# Shaping a nanobody against a TetR family regulator

A tryptophan, the only one in the target, sits on a helix in the site this nanobody is modelled to cover. Leucines and valines extend the greasy surface, with polar side chains among and around them. The target is a TetR family transcriptional regulator C-terminal domain-containing protein from Actinomycetes, and the sequence may represent just one domain.

Target sequence: MANLADFDSRPGQVRDALSRQHRDWLALIESELRHAVDAGEIAELDTGLVAFQIDAVLAAANTALRLGDEDAVDKVRRVVDGFLAPPR

Starting nanobody (VHH): QVQLQESGGGLVQAGGSLRLSCAASGHTSRIRTTGWFRQAPGKEREFVGAINLLLDLRSYADSVKDRFTISRDNAKNTVYLEMNNLKPEDTAVYYCAADTYFNRSPPNEKFYDYWGQGTQVTVSS

In silico complex, binder last:
Amino acid sequence: MANLADFDSRPGQVRDALSRQHRDWLALIESELRHAVDAGEIAELDTGLVAFQIDAVLAAANTALRLGDEDAVDKVRRVVDGFLAPPR
Amino acid sequence: QVQLQESGGGLVQAGGSLRLSCAASGHTSRIRTTGWFRQAPGKEREFVGAINLLLDLRSYADSVKDRFTISRDNAKNTVYLEMNNLKPEDTAVYYCAADTYFNRSPPNEKFYDYWGQGTQVTVSS
Repeated sequence: MANLADFDSRPGQVRDALSRQHRDWLALIESELRHAVDAGEIAELDTGLVAFQIDAVLAAANTALRLGDEDAVDKVRRVVDGFLAPPR
Repeated sequence: QVQLQESGGGLVQAGGSLRLSCAASGHTSRIRTTGWFRQAPGKEREFVGAINLLLDLRSYADSVKDRFTISRDNAKNTVYLEMNNLKPEDTAVYYCAADTYFNRSPPNEKFYDYWGQGTQVTVSS
């Protein structure tokens, strides 16, 4: 998300390219979530919503690390694990 | 500072296999994604594949998707590229690269802050 925030006021060509890259990134996460659900590794979930949540948490961790929060990696792991329930 | 060193390149006949290594040293805890790129003579550098080390999320270029596999050994700070069923078109210098951000698109080489010096892979027909 930092890239999109940094370029919101830029010419439309740059913003469109960043938007496509961001959509591709979210699609990669969604695909992996779908594979994990299909393999029985995690419970059924809204892949679009959870991909958004994962991306948002990763973006926050990027900022936290730049600001010296040494716990950011562990926090991200715990938050992401919380999104991913085991199957019943 | 992060330092990356590729190894394992060489000459192999078509249909053969090689495993490349990307050993990281220095501030390795800052590496979030390790990517593999390659450059053939006279061509632009192209994405091969990557692994997000936090999510254990792998991605590959379409041209290598069923033939190449990325794995890692965290104890050795090393990422591997296992290349199977090699073709002459795979001949290139292979580079590993490291991104220190968690959530950036793996194929975009501009997002990688650290690069190895490359290892040559040559596939003869």

Nothing here is measured: the structures are predictions, and every effect on binding is a computed judgment of the modelled interface. Residues are numbered sequentially along each chain, not by an antibody scheme. Each variant is built on and compared with the best design so far, called the template, which at first is the starting nanobody.

1. L54->R/R58->S changes the binder's CDR2 loop. L54 rests against target V76 and R77, while binder R58 only grazes target L28 and E32. Predicted binding is much weaker, and the variant has no reliable placement on the target. A plausible cause is that the new arginine puts a positive charge beside target R77, though neither change is tested alone.

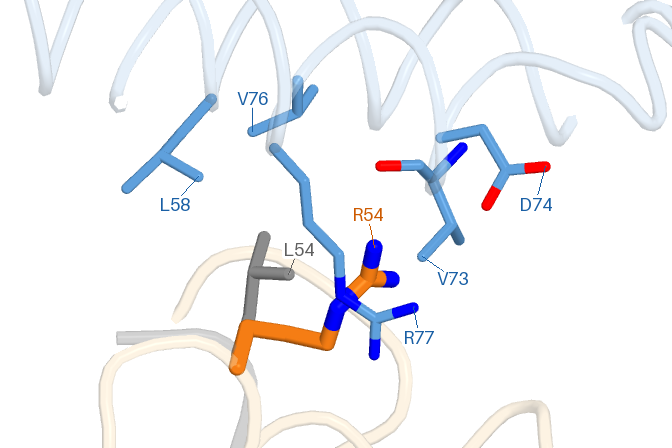
L54->R overlaid on the template's pose near target V76 and R77, with the old side chain gray, the new one orange and target residues blue. Dashes in these pictures mark polar contacts in a single prediction; the text goes by what most predictions agree on, which may be fewer bonds.

2. N103->K/S105->T moves to CDR3. Binder N103 lies against target W25, L58 and A59 and hydrogen bonds to D55 and N62, whereas S105 just brushes target Q21. The result is a far poorer predicted binder, with contacts too uncertain to read. Lysine might seem a natural partner for target D55, but it is probably too long here, and it cannot both donate and accept hydrogen bonds as asparagine does.

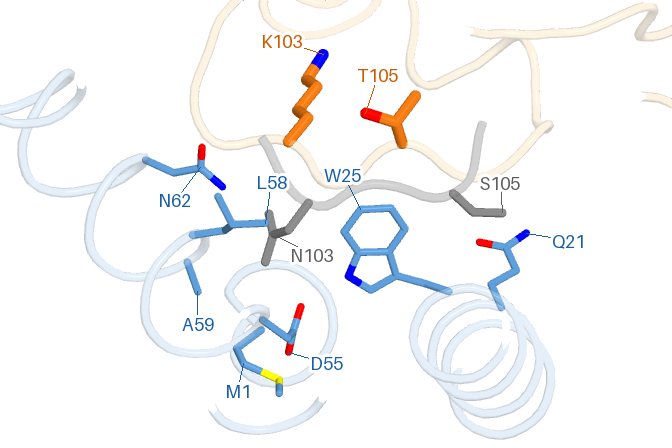
N103->K/S105->T laid onto the template's pose, with target Q21, W25, D55 and N62.

3. L54->R/N103->D alters both the leucine beside target V76 and R77 and the asparagine bonded to target D55 and N62. The pair is predicted to be very harmful, and no dependable pose emerges. Aspartate keeps the shape of asparagine but would face D55 with a like charge. The arginine could also be responsible.

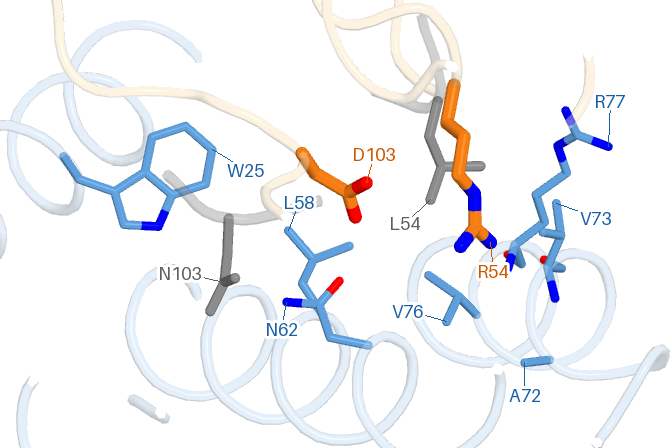
L54->R/N103->D on the template's pose, among target W25, N62, V76 and R77.

4. Y101->T/N103->M replaces a binder tyrosine that leans on target N62, along with the asparagine that bonds to D55 and N62. Predicted binding is weaker, and the new contacts are uncertain. Methionine could suit target W25 and L58, but its side chain cannot supply those hydrogen bonds, which may matter more than added grease.

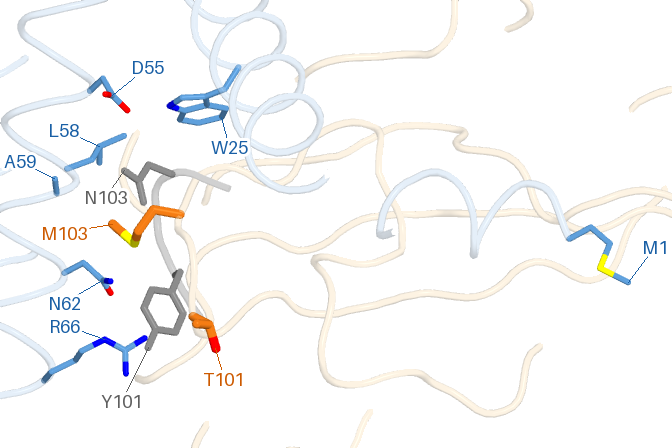
Y101->T/N103->M with target W25, D55, L58 and N62.

5. In S59->R/F102->E, the old serine touches target L28. The old phenylalanine spreads over target L58, A61, N62, L65 and V73, and its backbone hydrogen bonds to N62. This variant is a much poorer predicted binder and cannot be placed with confidence. Burying a carboxylate in that largely nonpolar patch is probably costly, and the bulky arginine may add to the cost.

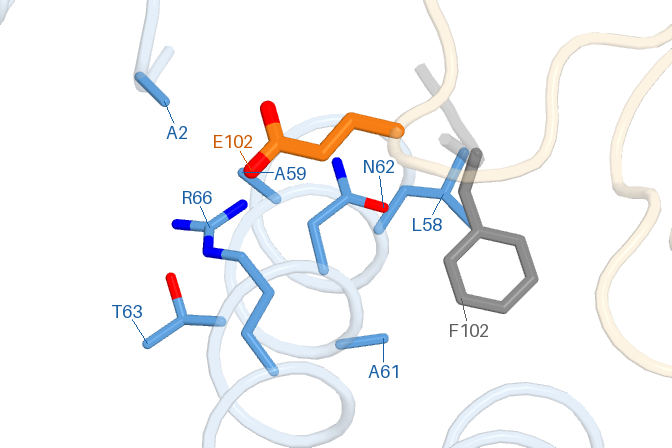
F102->E superimposed on the template's pose, beside target L58, A61 and N62.

6. L55->F/L57->H puts rings in place of two CDR2 leucines. L55 contacts target I54, and L57 contacts target W25, L28 and E32. Together the changes are predicted to be harmful. There is no trustworthy pose to show why, but flat rings may fit this surface less well than branched aliphatic side chains.

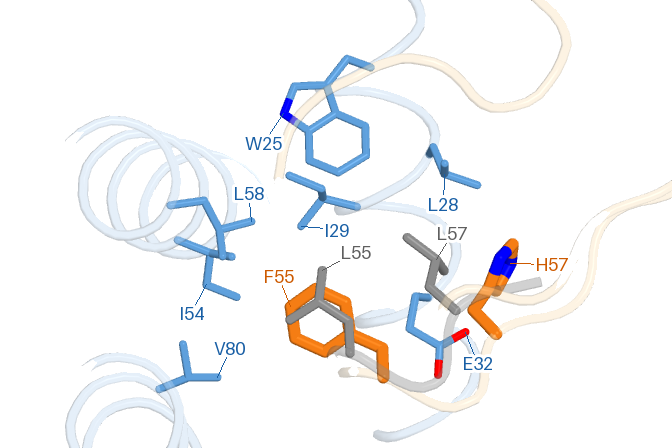
L55->F/L57->H with target W25, L28, E32 and I54.

7. F102->R/P106->A exchanges the phenylalanine on the target's L58 and L65 patch and a proline that sits against target W25 and L28. Predicted binding is far weaker, with no settled arrangement of the two chains. Arginine would bring charge to a greasy spot, and losing the proline may also loosen CDR3.

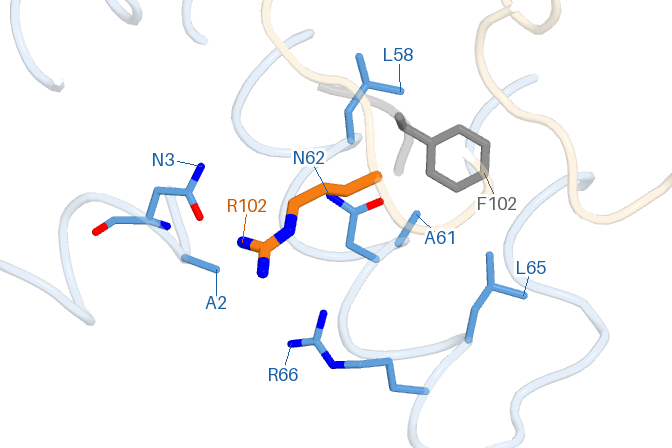
F102->R set on the template's pose, near target L58, N62, L65 and R66.

8. Y101->H/S105->I changes the binder's tyrosine on target N62 and the serine at the fringe of target Q21. The variant is a poorer predicted binder, and its position is unresolved. Histidine may be too small or too polar to stand in for tyrosine, though the isoleucine's effect cannot be separated out.

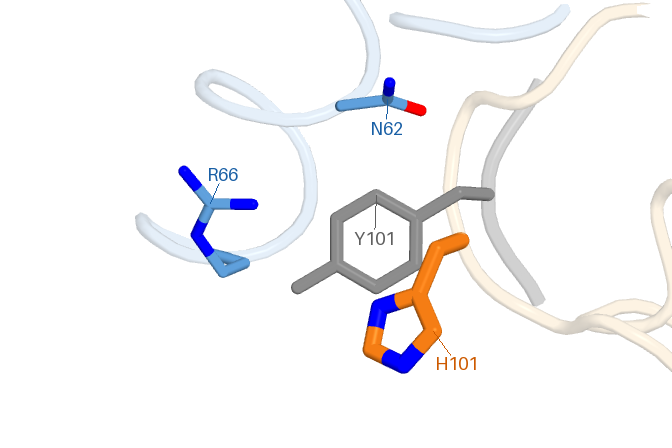
Y101->H on the template's pose, next to target N62 and R66.

9. L55->Y/Y101->Q adds a ring where the binder meets target I54 and removes one where it meets target N62. Predicted binding is weaker, and no firm contacts can be assigned. The result is consistent with a preference for leucine at binder position 55, tyrosine at 101, or both.

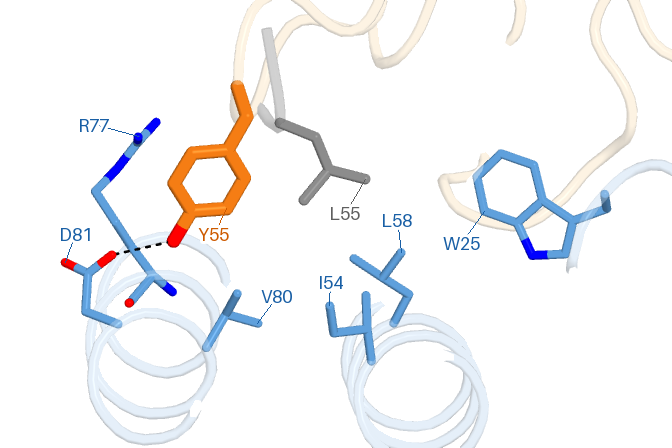
L55->Y among target W25, I54, L58 and V80.

10. R32->I/F111->R acts on the rim of the interface. R32 in CDR1 lightly touches target L65 and V73, and F111 in CDR3 skims target N3 and Q21. The combination is predicted to be harmful and leaves the pose in doubt. Such faint original contacts do not explain the loss.

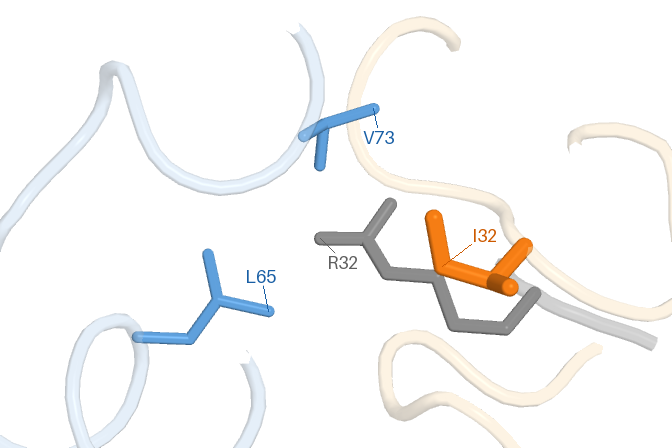
R32->I beside target L65 and V73.

11. F102->R/F111->Y swaps the phenylalanine covering target L58 and L65 for arginine and adds a hydroxyl to the one near target Q21. This is a far poorer predicted binder, without a credible pose. Because the change at 111 is mild and peripheral, suspicion falls mainly on the arginine.

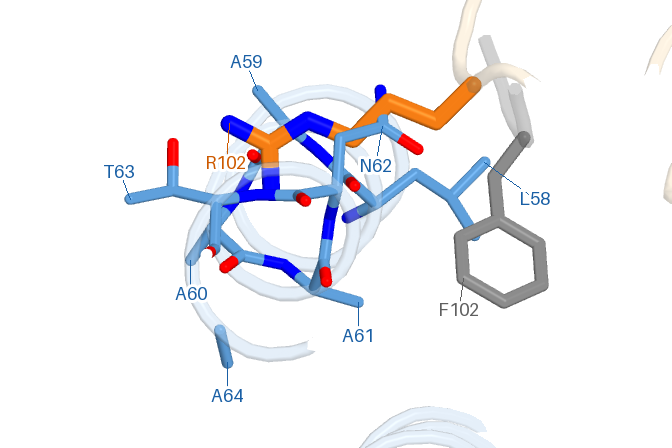
F102->R overlaid on the template's pose, with target L58, A59, A61 and N62.

12. Y101->T/F102->R changes adjacent binder residues that both contact target N62, with F102 also covering the nonpolar patch beside it. Predicted binding is much weaker, and the complex is again ill defined. Every variant with a charge at 102 has fared badly whatever the accompanying change, which suggests that the patch does not tolerate one.

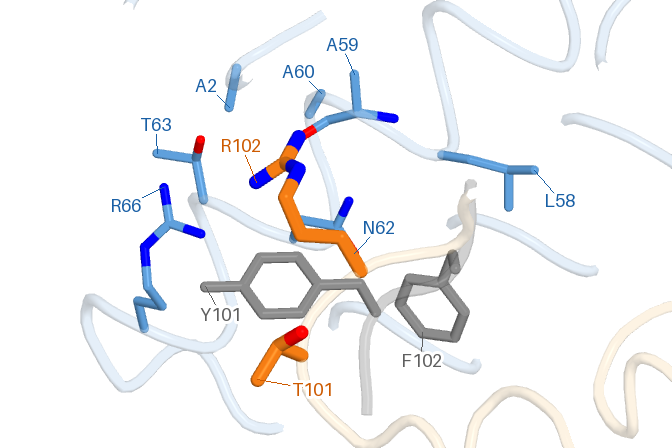
Y101->T/F102->R laid onto the template's pose, near target L58, N62 and R66.

13. L57->I/F102->A reshapes the leucine on target W25, L28 and E32 and strips away the ring that covers target L58, A61, N62, L65 and V73. Predicted binding is stronger, and both changes enter the template. I57 keeps L28 and E32, while A102 keeps L58 and the backbone hydrogen bond to N62. Binder R32 now settles on target L65, and binder L55 on target L58. Less favorably, target R77 loses its contact with binder L54 and has the like charge of binder R72 nearby. The ring is evidently dispensable, and a small, uncharged residue may let the neighboring loops sit closer, though the isoleucine could share the credit.

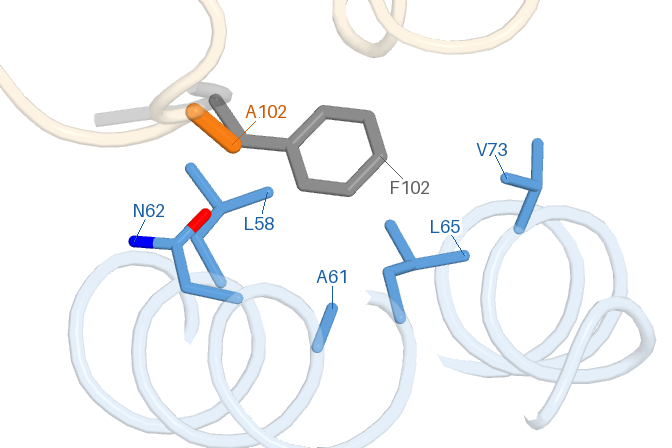
F102->A with target L58, A61, N62, L65 and V73.

14. S59->N/S105->D replaces two binder serines, the first against target L28 and the second in glancing contact with target Q21, D24 and W25. The pair is predicted to be harmful. N59 still meets L28, but D105 only grazes Q21, and binder N108 stops packing against that glutamine. Repulsion between the new aspartate and target D24 is a reasonable guess.

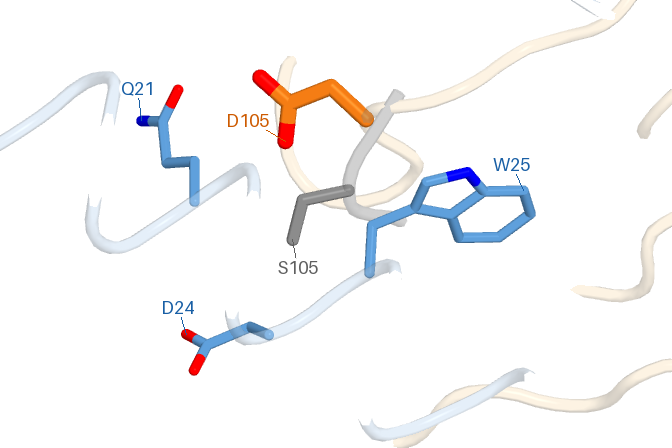
S105->D near target Q21, D24 and W25.

15. L55->F/A102->F enlarges the leucine that now touches target I54, L58 and V80, and restores the ring where alanine meets target L58 and N62. The outcome is a poorer predicted binder. F55 trades I54 for target V76. F102 reaches target A61 and L65 again, while binder R32 loses its hold on L65. The larger side chains may be displacing useful contacts as they make their own.

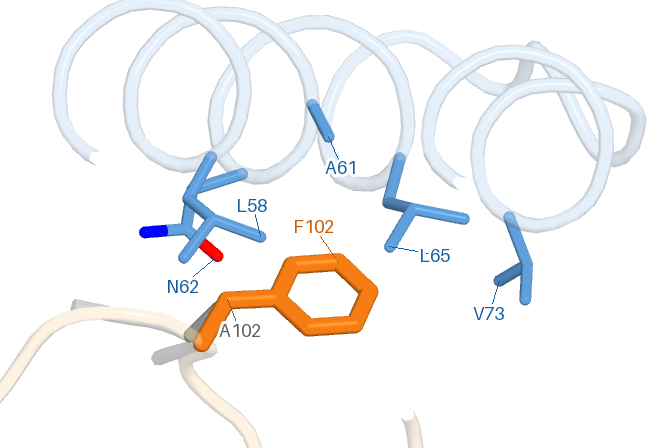
A102->F facing target L58, A61, N62 and L65.

16. R32->F/L54->V changes the arginine lying on target L65 and shortens a leucine that, in this template, contacts target L58. The pair is predicted to be helpful and is carried forward. F32 covers both L65 and V73 of the target, V54 meets target V76, and the backbone of binder T100 gains a hydrogen bond to target R66. A phenyl ring probably suits this leucine and valine surface better than a charged group does, although the valine may contribute too.

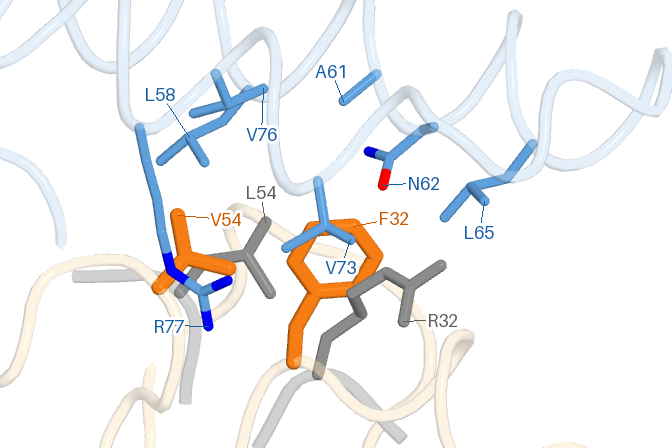
R32->F/L54->V with target L58, L65, V73 and V76.

17. R30->Y/Y101->Q removes a CDR1 arginine that presses against target R66 despite their like charges, plus the tyrosine resting on target N62 and R66. Predicted binding is weaker. Y30 finds target L65, and binder F32, V54 and L55 gain nonpolar contacts, but Q101 hardly reaches N62 or R66. The hydrogen bonds from binder T100 to R66 and from binder N103 to N62 disappear, as does the packing of binder N108 on target Q21. Y101 may help brace CDR3, a role that would outweigh relief from the charge clash.

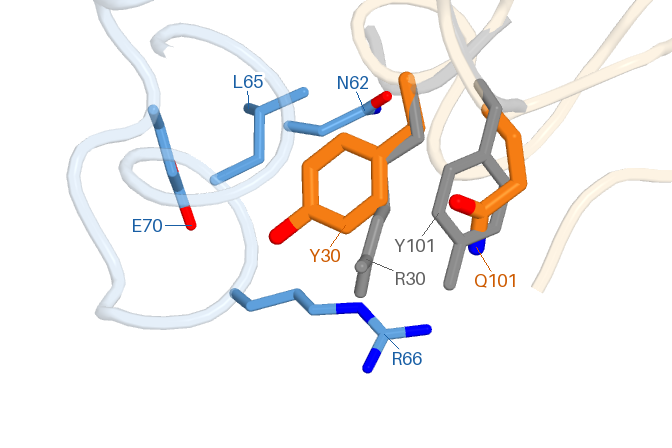
R30->Y/Y101->Q beside target N62, L65 and R66.

18. N52->H/S105->Y places rings at two lightly engaged binder positions. N52 only brushes target W25, and S105 skims target Q21, D24 and W25. This variant is a far better predicted binder and becomes the template. H52 lies against W25 and target L58, and Y105 makes full contact with Q21, D24 and W25. The backbone hydrogen bonds from binder L53 to target R77 and from binder T100 to target R66 are lost. Filling the space around the tryptophan from both CDR2 and CDR3 seems to more than repay that, though each ring's share is unknown.

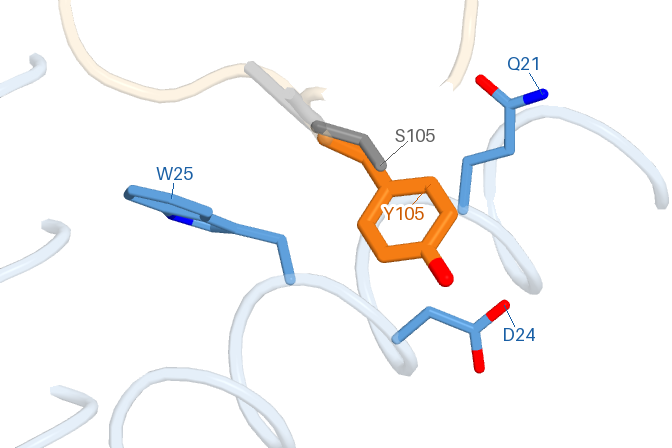
S105->Y with target Q21, D24 and W25.

19. I57->Y/K110->I changes the isoleucine nestled against target L28, I29 and E32, and a CDR3 lysine with no consistent target contact. The changes are predicted to be harmful, so the template stands. Y57 keeps L28 and E32 but loses I29. Binder L55 also comes off target L58, and binder Y105 off target Q21. Binder T100 gains hydrogen bonds to target R66, while binder R72 approaches the like charge of target R77. A ring at 57 may be nudging the binder out of its seat.

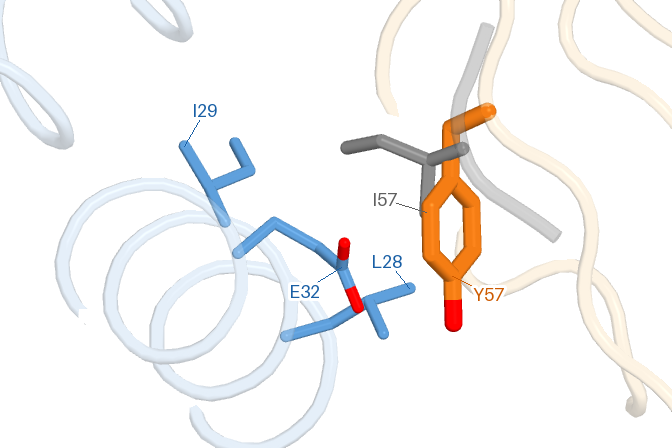
I57->Y near target L28, I29 and E32.

The best design overall is variant 18, which carries R32->F/N52->H/L54->V/L57->I/F102->A/S105->Y. Its predicted binding is far stronger than that of the starting nanobody, and its interface is modelled with confidence.

Final sequence: QVQLQESGGGLVQAGGSLRLSCAASGHTSRIFTTGWFRQAPGKEREFVGAIHLVLDIRSYADSVKDRFTISRDNAKNTVYLEMNNLKPEDTAVYYCAADTYANRYPPNEKFYDYWGQGTQVTVSS

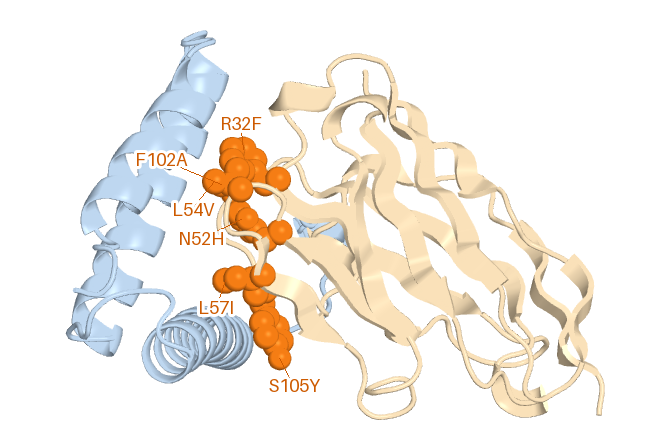
The whole final complex, with the target pale blue, the binder pale orange and the side chains that differ from the start as orange spheres.

## What this target wants from a binder

The predictions favor a binder that surrounds target W25. In the final design, binder H52, L55, N103, Y105 and P106 all touch it, and the largest gain comes when rings arrive together at 52 and 105.

They also favor keeping the polar core of CDR3. Binder N103 hydrogen bonds to target D55 and N62, the backbone at 102 bonds to N62, and Y101 leans on that same residue. Every variant that replaces Y101 or N103 is a poorer predicted binder, though always alongside a second change. At the edge, binder N108 and F111 meet target Q21.

On the nonpolar surfaces, fit appears to count for more than size. The preferred binder has phenylalanine at 32 over target L65 and V73, a small alanine at 102 and valine at 54. It has leucine at 55 against target I54 and L58, and isoleucine at 57 against target L28, I29 and E32.

The predictions argue most strongly against charged side chains at binder positions 102 and 103 and arginine at 54. They also disfavor rings at 55 or 57 and an acid at 105, next to target D24. Since all the changes come in pairs, these preferences are inferences, firmest where different pairings agree.